The target was a DUF3558 domain-containing protein from Notoacmeibacter, possibly a single domain of it, with the sequence: MQSVLVRAIGRRPGKGTLVAAIFLVAAACPSEAAESRYQTIDTATDCELLSEQLEGGSSSFLCDGPAETPFIEDHGDLRTSVAYGIDETQGERNWESFTPFNFPRPTIEWRFRDGSSEPFATIRRWSVETGSEDGARDWSILVVSRIGETPQTACTVGYIDARRIENANVMARIIADAIAEDFHCRDYPPIYRPDDRQLRAIVSR

The starting binder was a nanobody, numbered here sequentially along its chain: EVQLVESGGGLVQAGESLRLSCAASGSTSGIYRMGWYRQPPGKQREGVAAINIFGNIKYAESVKGRFAISKANAKNTVYLQMNSLRPEDTAVYYCKVWLYDASYWGQGTQVTVSS

Predicted structure:
């Protein structure tokens, strides 16, 4: 919770007694407390179809998150890009996905600061095809996203390879809580964990 | 946990058509993509076409314009319409389905295209 400012009321007689509130400097802590709310969606049945190309090329869906937070899933060429905080009135979304075929899993973790009714970030697991030989397991990537106010301010802030990173969901929450709200989508590179060429090479943005 | 049954293969003349079917049964909740692969004689298995749960489609370049993938409204069945068949389309055709944590293959159906 934000600190409470106590304002002097000008109706007090004589010497105003200023009630000094003890300011909790929550912003000086490593990170503010946050909690998760989980949403499981079936996009085809739970979201509104906005557009599709009849030859199987692409489709777009408008979905609702908690606190009436909109998000759009754009699907094309067996790949998906998701923009959180964005509805259909705000123009084209940036494409952020993976070069291999991919699919976001249906459960979305929404992050909320304590006392806030609006989420500030999402965490979602993605299956990303390895493109390798028969029997190879797909990538399992946790994607940390900022909730934007415009298409230009809605972006991915972090990628975690959940098969190589122990406690990957905990790491995803740490990243979300530390950087998502202040992340500059066009100026800052996303965080990669592990930070190596293998993971960077499959990201398409 | 998923069984796949392909059908519709056979012997045809060049220029003719075939329609392959693949029905999935068992624990089919969570299938997000279905597709077709083929293995020509003496060659490695190669992708032919795939469709996801939103109807988005991808084809191999060698079959674009001749083959069409589709799925039934009741889901769990995928089709491959193969038109203008050529001798080089001769192969065992395999159905594949993708779930989040695993994929499953059918046993294959032979397609033979004679000159």
């Amino acid at each position: 919770m934000q600190s409470v400012l106590v304002r002097a009321i000008g109706r007090r007689p004589g010497k105003g007694t200023l009630v000094a509130a003890i300011f909790l400097v929550a912003a000086a802590c490593p990170s503010e407390a946050a909690e998760s709310r989980y949403q499981t969606i079936d996009t085809a049945t739970d979201c509104e179809l906005l557009s599709e190309q009849l030859e199987g090329g692409s489709s777009s869906f408008l979905c609702d998150g908690p606190a009436e937070t909109p998000f759009i899933e754009d699907h094309g060429d067996l790949r998906t890009s998701v923009a959180y905080g964005i509805d259909e009135t705000q123009g084209e979304r940036n494409w952020e996905s993976f070069t291999p075929f991919n699919f976001p899993r249906p459960t979305i973790e929404w992050r909320f600061r304590d006392g806030s009714s609006e989420p500030f970030a999402t965490i979602r697991r993605w299956s990303v095809e390895t493109g390798s030989e028969d029997g190879a397991r797909d990538w399992s990537i946790l994607v940390v996203s900022r909730i934007g106010e415009t298409p230009q301010t809605a972006c991915t802030v972090g990628y975690i390879d959940a098969r190589r990173i122990e406690n990957a969901n905990v790491m995803a929450r740490i990243i979300a809580d530390a950087i998502a709200e202040d992340f500059h989508c066009r100026d800052y590179p996303p965080i990669y964990r592990p930070d190596d060429r293998q993971l960077r090479a499959i990201v398409s943005r | 946990e998923v069984q796949l049954v392909e059908s519709g293969g056979g012997l045809v003349q060049a220029g003719e058509s075939l329609r392959l079917s693949c029905a999935a049964s068992g624990s089919t909740s969570g299938i997000y993509r279905m597709g077709w692969y083929r293995q020509p004689p003496g060659k490695q298995r190669e992708g032919v076409a795939a469709i996801n749960i939103f109807g988005n489609i991808k084809y191999a370049e060698s079959v674009k314009g001749r083959f069409a993938i589709s799925k039934a409204n009741a889901k769990n069945t995928v089709y491959l319409q193969m038109n203008s068949l050529r001798p080089e389309d001769t192969a065992v055709y395999y159905c594949k389905v993708w779930l989040y944590d695993a994929s499953y293959w059918g046993q294959g159906t032979q397609v033979t295209v004679s000159s």

All structures and outcomes described below were predicted by computation, and none was measured in an experiment.

The first mutant, Asn56Gln, had greatly reduced predicted binding relative to the starting design, which served as the reference. In the binder's CDR2, Asn56 had rested against the target's His75. Glutamine keeps the amide but carries it one methylene further out, and with it the complex could not be modelled reliably. The extra length may have been hard to accommodate in this version of the interface.

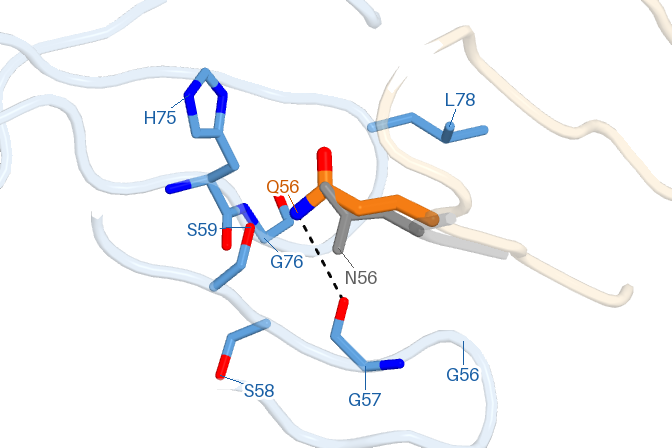
Asn56Gln near target Gly57, Ser59, His75 and Leu78, with the old side chain in gray, the new one in orange and the target's residues in blue. Here and below, any dashes link polar atoms that lie close in one sampled model; the text counts only contacts that most of the models share.

Tyr100Ile, in CDR3, also made the modelled interaction much weaker. The tyrosine had lain against target Phe103, Arg105 and Pro106, while its backbone formed a hydrogen bond to Arg105. The mutant had no dependable placement on the target. Isoleucine is hydrophobic but short and branched, so it probably could not cover the same surface.

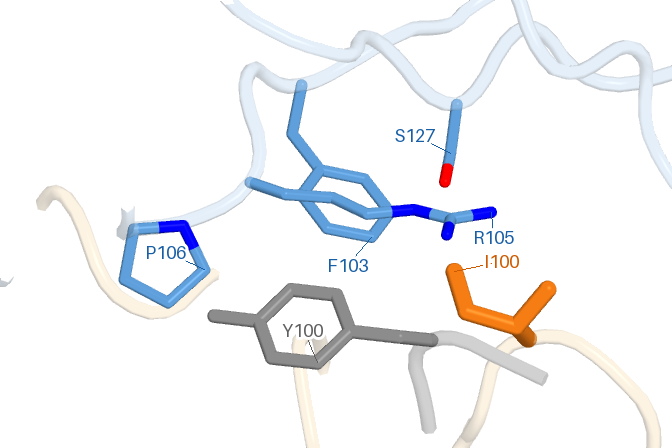
Tyr100Ile with target Phe103, Arg105, Pro106 and Ser127.

Predicted affinity decreased with Arg33Asn/Ile51Phe/Phe54Pro. The binder's Arg33, in CDR1, had contacted target Phe101 and formed a salt bridge with Glu129, whereas Ile51 had no consistent partner. Its Phe54 had occupied a site formed by the target's helical Thr43 and Ala44 and the strand residues Phe61, His75 and Phe103. Proline offers less surface and constrains the backbone, but the mutant's pose was uncertain and the loss could not be assigned to one mutation.

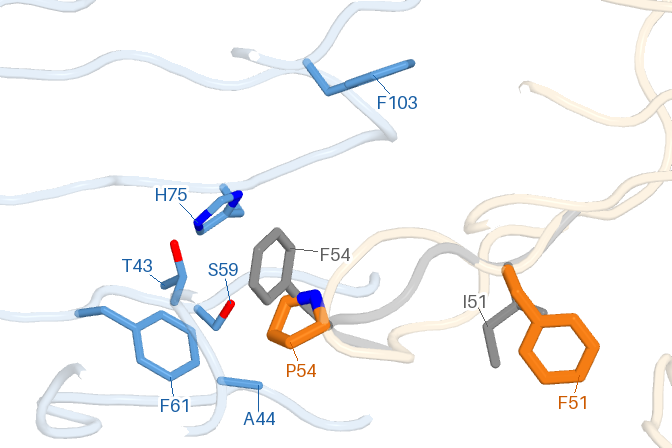
Phe54Pro and Ile51Phe with target Thr43, Ala44, Phe61, His75 and Phe103.

Asn56Ser left predicted binding essentially unchanged and was not adopted. In place of the contact with target His75, the serine lay against Gly76 and Leu78 and hydrogen-bonded to the backbone of Asp77 and Leu78. The binder's Phe54 gained target Pro104 but lost Phe61, its Ile53 left Phe103, and its Tyr100 left Pro106. These gains and losses appeared to balance.

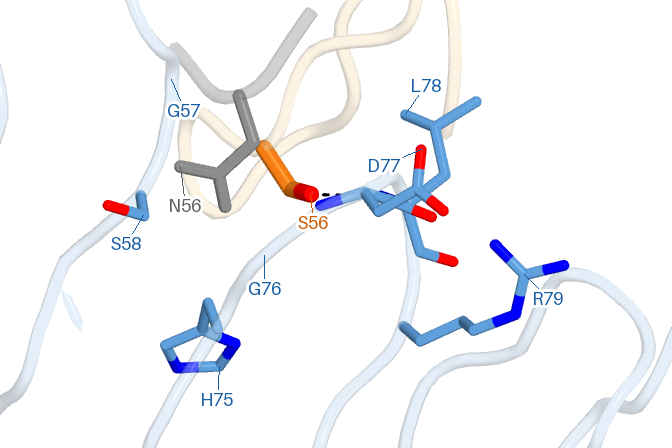
Asn56Ser beside target His75, Gly76, Asp77 and Leu78.

Tyr100Lys was expected to hurt binding severely. The ring that had covered target Phe103, Arg105 and Pro106 gave way to a flexible, positively charged chain, and no credible bound arrangement emerged. Loss of the tyrosine was the likely cause, perhaps compounded by placing a like charge near the target's Arg105.

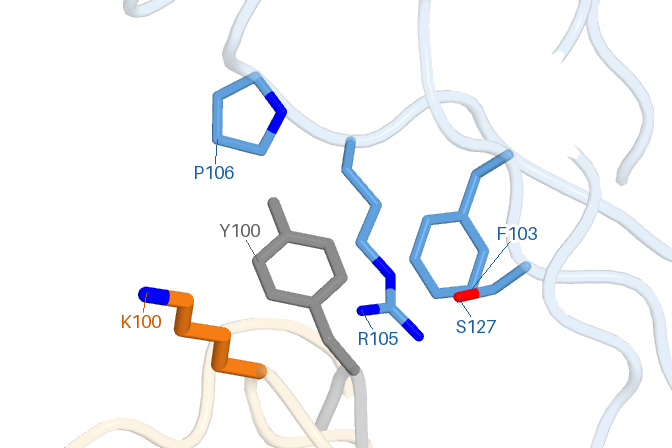
Tyr100Lys with target Phe103, Arg105, Pro106 and Ser127.

With Tyr32Phe/Asn56Ser/Asp101Ala, the modelled interaction became weaker. The binder's Tyr32 had touched target Phe103, and its Asp101 had formed a salt bridge with target Arg105, which alanine cannot do. Since Asn56Ser had been neutral alone, the missing hydroxyl or the missing charge was the more likely cause. The mutant's position on the target was too uncertain to distinguish them.

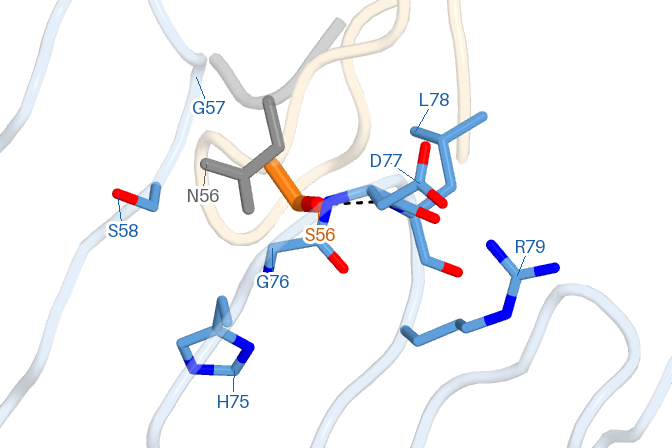
Asn56Ser among target Gly57, His75, Asp77 and Leu78.

Tyr100Phe sharply reduced predicted binding. Phenylalanine retains the ring that had met target Phe103, Arg105 and Pro106, yet it gave no trustworthy model of the complex. The original contacts did not explain this, since the hydrogen bond to Arg105 came from the binder's backbone. The result suggested that tyrosine's hydroxyl mattered as well as its ring.

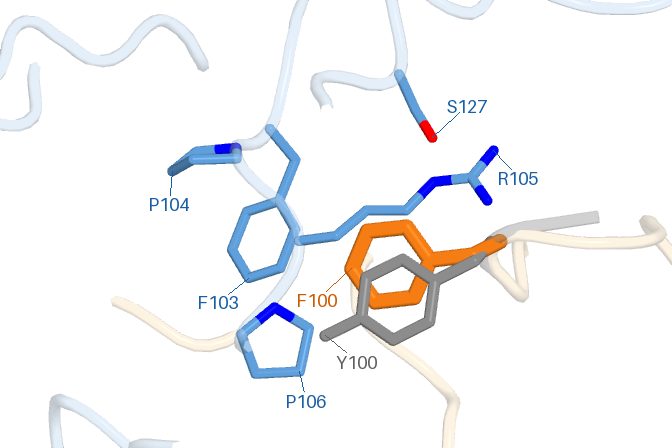
Tyr100Phe, laid onto the reference pose, with target Phe103, Pro104, Arg105 and Pro106.

A large decrease in predicted affinity followed Arg33Lys/Gly55Trp/Tyr100Val, and the binding mode was left unresolved. Lysine preserved the charge that had paired with target Glu129, while tryptophan added considerable bulk where the binder's Gly55 had only grazed target Gly56. Valine removed the tyrosine beside target Arg105. Given the earlier mutants at position 100, that mutation could have been sufficient, although it was not isolated.

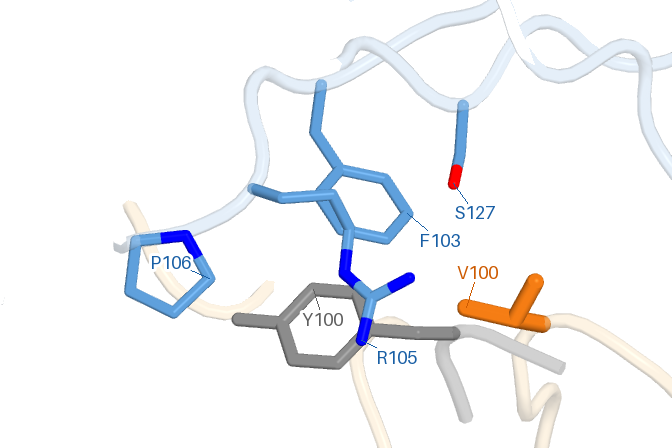
Tyr100Val with target Phe103, Arg105, Pro106 and Ser127.

Tyr32Met reduced predicted binding. This CDR1 tyrosine had packed against the target's Phe103, and the mutant yielded no reliable pose from which to read new contacts. Methionine is hydrophobic but flexible, and may have been a poorer partner for that ring than the flat, rigid tyrosine.

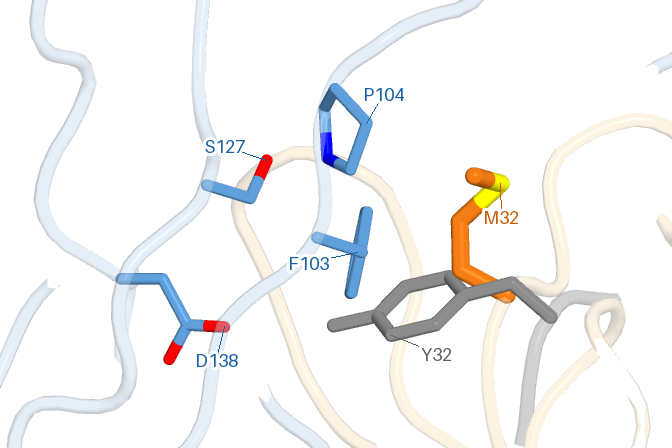
Tyr32Met near target Phe103, Pro104, Ser127 and Asp138.

Phe54Tyr made no appreciable difference to predicted affinity. The new ring kept the contacts with target Thr43, Ala44, His75 and Phe103 and added a hydrogen bond to Thr43, but no longer touched Phe61. The site thus seemed to tolerate a hydroxyl without rewarding it, and the starting design remained the reference.

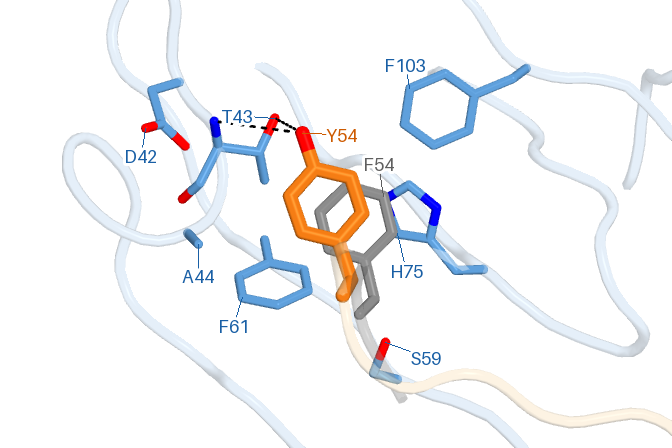
Phe54Tyr among target Thr43, Ala44, Phe61, His75 and Phe103.

For Tyr32Phe/Phe54Tyr/Tyr100Glu, the modelled interaction was far weaker, and the binder could not be placed with confidence. Phe54Tyr had been harmless alone, while Tyr32Phe altered a neighbour of target Phe103. Glutamate might in principle have paired with target Arg105, but it could not reproduce the packing of the binder's Tyr100. Losing that tyrosine was again a plausible, though unisolated, cause.

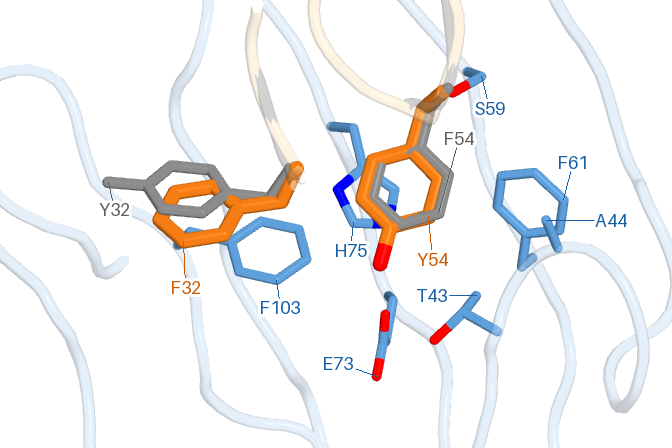
Phe54Tyr and Tyr32Phe, laid onto the reference pose, with target Thr43, Ala44, Phe61, His75 and Phe103.

Phe54Leu greatly improved predicted binding, and this mutant became the reference. Leucine touched the same target residues as phenylalanine had, namely Thr43, Ala44, Phe61, His75 and Phe103, so the identity of the contacts did not account for the gain. A smaller, branched hydrophobic side chain may simply have fitted between the helix and strands more comfortably than an aromatic ring.

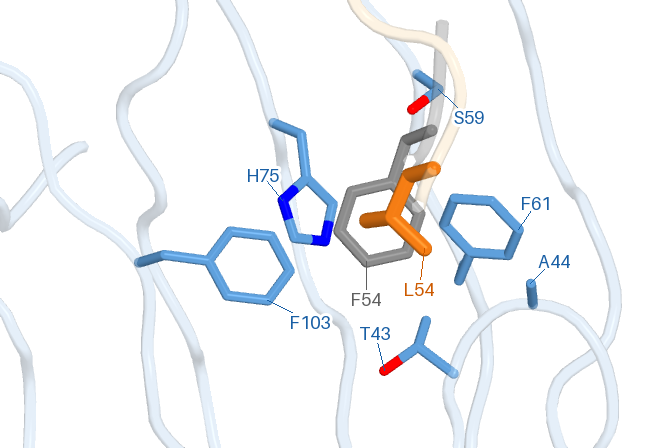
Phe54Leu in the site formed by target Thr43, Ala44, Phe61, His75 and Phe103.

Predicted affinity increased with Lys58Ala, which joined Leu54 in the reference. The CDR2 lysine had formed a salt bridge with target Asp77 and touched Leu78 and Phe101, but it also lay near the positively charged Arg79. Alanine kept the contacts with Leu78 and Phe101. Relief of charge repulsion, or removal of a long polar chain from this hydrophobic patch, may have outweighed the lost salt bridge. Elsewhere, the binder's Tyr37 reached target Ser132, and its Tyr100 lost a backbone hydrogen bond to Ser127.

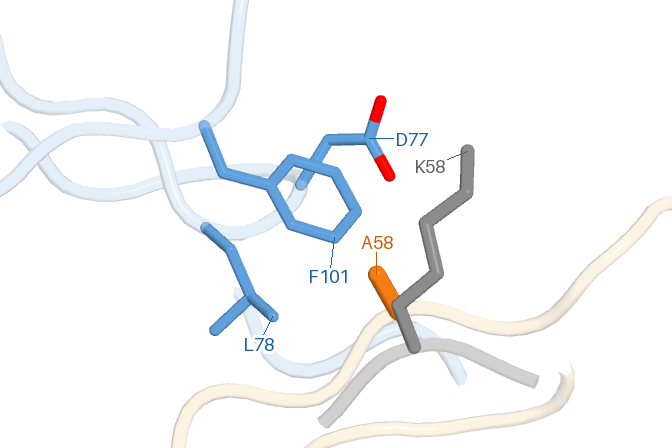
Lys58Ala with target Asp77, Leu78 and Phe101.

Arg33Met/Leu54Phe/Asn56Gln left the modelled interaction about as strong as that of the reference and was not retained. The binder's Met33 exchanged the salt bridge with target Glu129 for packing against Leu78, Phe101 and Phe103, while the restored Phe54 did not reach Phe103. Its Gln56 kept a hydrogen bond to target Ser59, lost one to the backbone of Gly57 and gained one to His75. The earlier penalty for glutamine therefore seemed to depend on context. Because phenylalanine had been much less favourable than leucine at position 54, the other mutations may have compensated for its return.

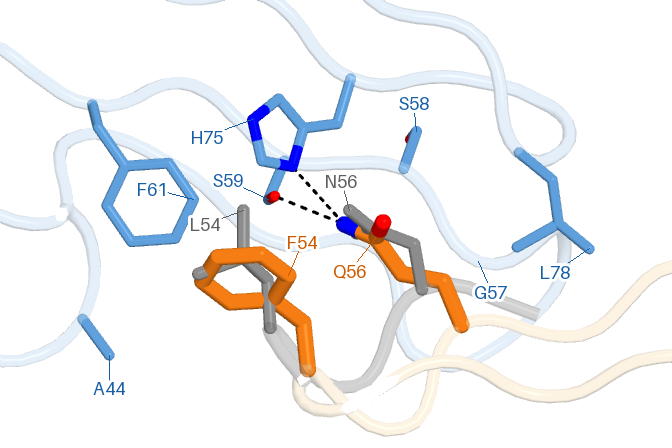
Leu54Phe and Asn56Gln with target Ala44, Gly57, Ser59, Phe61 and His75.

Leu54Glu/Asn56Ser/Ala58Ser was expected to hurt binding substantially, and no well-defined complex was obtained. Glutamate brought a charge to the largely hydrophobic site around target Ala44 and Phe61. The serines replaced an asparagine hydrogen-bonded to target Gly57 and Ser59 and an alanine resting on Leu78 and Phe101. Burying the charge was a likely cost, but the mutations could not be separated.

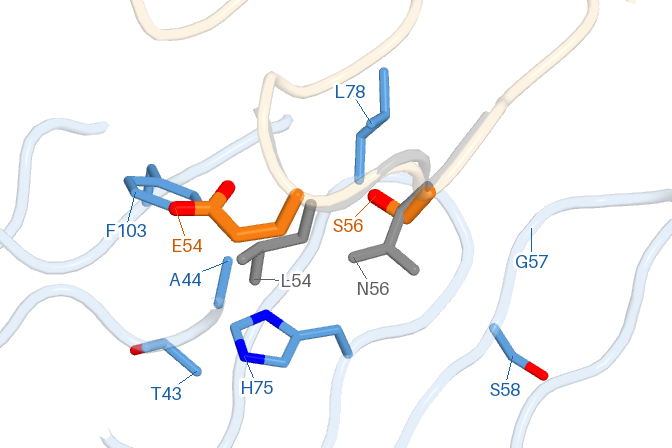
Leu54Glu and Asn56Ser, laid onto the reference pose, with target Thr43, Ala44, Gly57, His75 and Phe103.

Gly30Asn/Arg33Met/Ile53Lys strengthened the modelled interaction, and all three mutations passed into the reference. Binder position 30 made no lasting contact before or after. Met33 again lay against target Leu78, Phe101 and Phe103, and Lys53 gave up isoleucine's contact with Phe103 for a salt bridge with Asp42. Target Glu129, released by the arginine, paired with the binder's Lys96 and hydrogen-bonded to Tyr37 instead of Trp98. The binder's Arg45 also reached target Ser132, although its Leu54 lost Phe103 and its Asp101 lost the salt bridge with Arg105. The gain may have come from covering the hydrophobic patch while keeping Glu129 satisfied, but no single mutation could be credited.

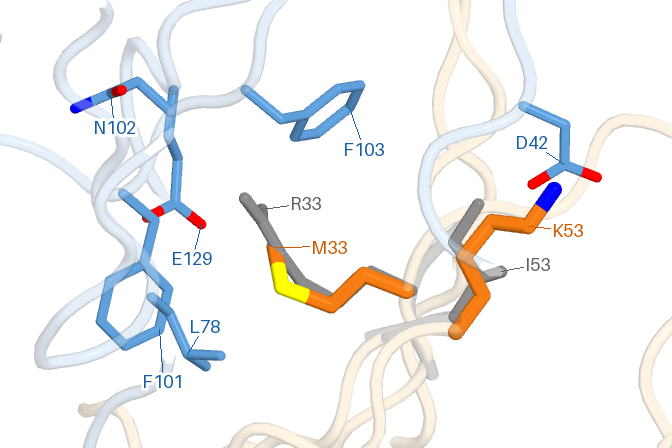
Arg33Met and Ile53Lys with target Asp42, Leu78, Phe101, Phe103 and Glu129.

Predicted binding fell steeply with Asn52Met/Ile57Glu/Trp98Phe. The binder's Asn52 had touched target Leu78, its Ile57 had formed a backbone-to-backbone hydrogen bond with Gly56, and its Trp98 had packed against Phe103. A longer side chain, a new charge or a smaller ring could each have disturbed these contacts, and without a dependable pose the cause remained open.

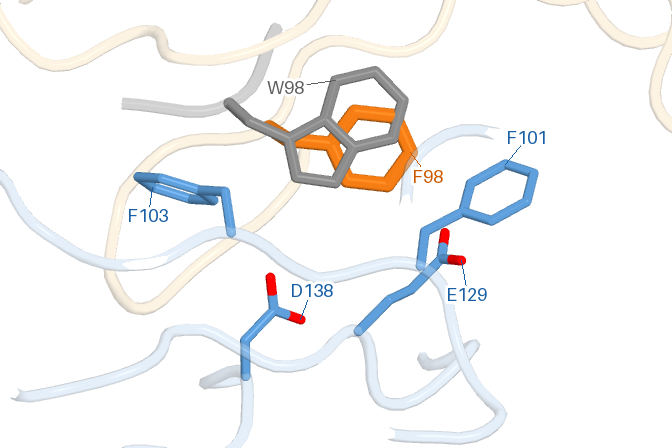
Trp98Phe near target Phe101, Phe103, Glu129 and Asp138.

Leu54Asn decreased predicted affinity, leaving the reference as it was. Leucine had contacted target Thr43, Ala44, Phe61 and His75, whereas asparagine retained only Phe61, and the binder's Asn56 now touched His75. Asparagine resembles leucine in shape but is polar, which suggested that this site favoured hydrophobic character as well as modest size.

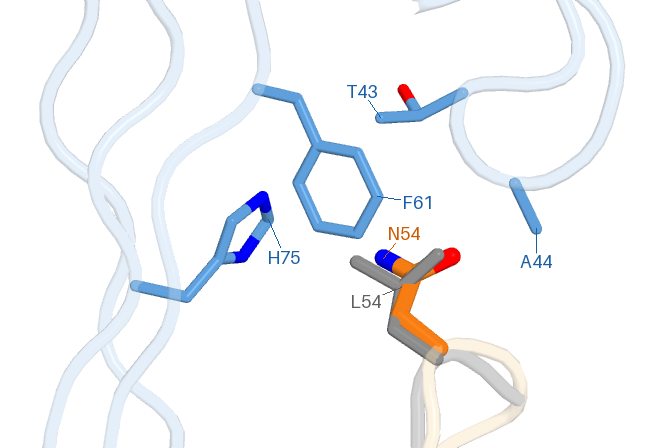
Leu54Asn with target Thr43, Ala44, Phe61 and His75.

The best design overall was Gly30Asn/Arg33Met/Ile53Lys/Phe54Leu/Lys58Ala, which had a confidently modelled interface and much stronger predicted binding than the starting design. Its sequence was: EVQLVESGGGLVQAGESLRLSCAASGSTSNIYMMGWYRQPPGKQREGVAAINKLGNIAYAESVKGRFAISKANAKNTVYLQMNSLRPEDTAVYYCKVWLYDASYWGQGTQVTVSS

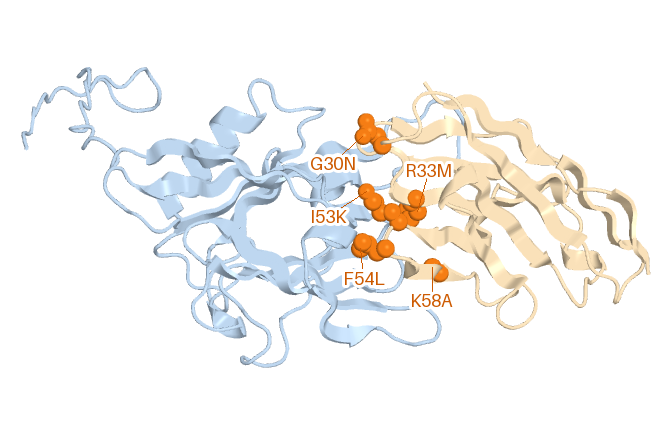
The whole final complex, with the target in pale blue, the binder in pale orange and the side chains that differ from the start as orange spheres.

Taken together, the predictions favoured hydrophobic coverage of the target's Leu78, Phe101 and Phe103, provided by the binder's Tyr32, Met33, Ala58 and Trp98. In the adjoining site at target Thr43, Ala44, Phe61 and His75, they favoured a medium-sized aliphatic residue at binder position 54, where leucine surpassed both aromatic rings and polar asparagine. Position 100 appeared to need tyrosine itself against target Phe103, Arg105 and Pro106. Around this core, the preferred design placed positive charges opposite acidic target residues, with Lys53 at Asp42, Lys96 at Glu129 and Arg45 at Asp134, although none of these pairs was tested alone. Its CDR2 also bonded to target Ser59 through Asn56 and to Gly56 through the backbone of Ile57, with a short polar residue the safer choice at position 56. The models argued against replacing Tyr100, putting methionine at position 32, or placing an amide or, less certainly, a charge at position 54. They also preferred alanine to lysine at position 58, near target Arg79, even at the price of a salt bridge.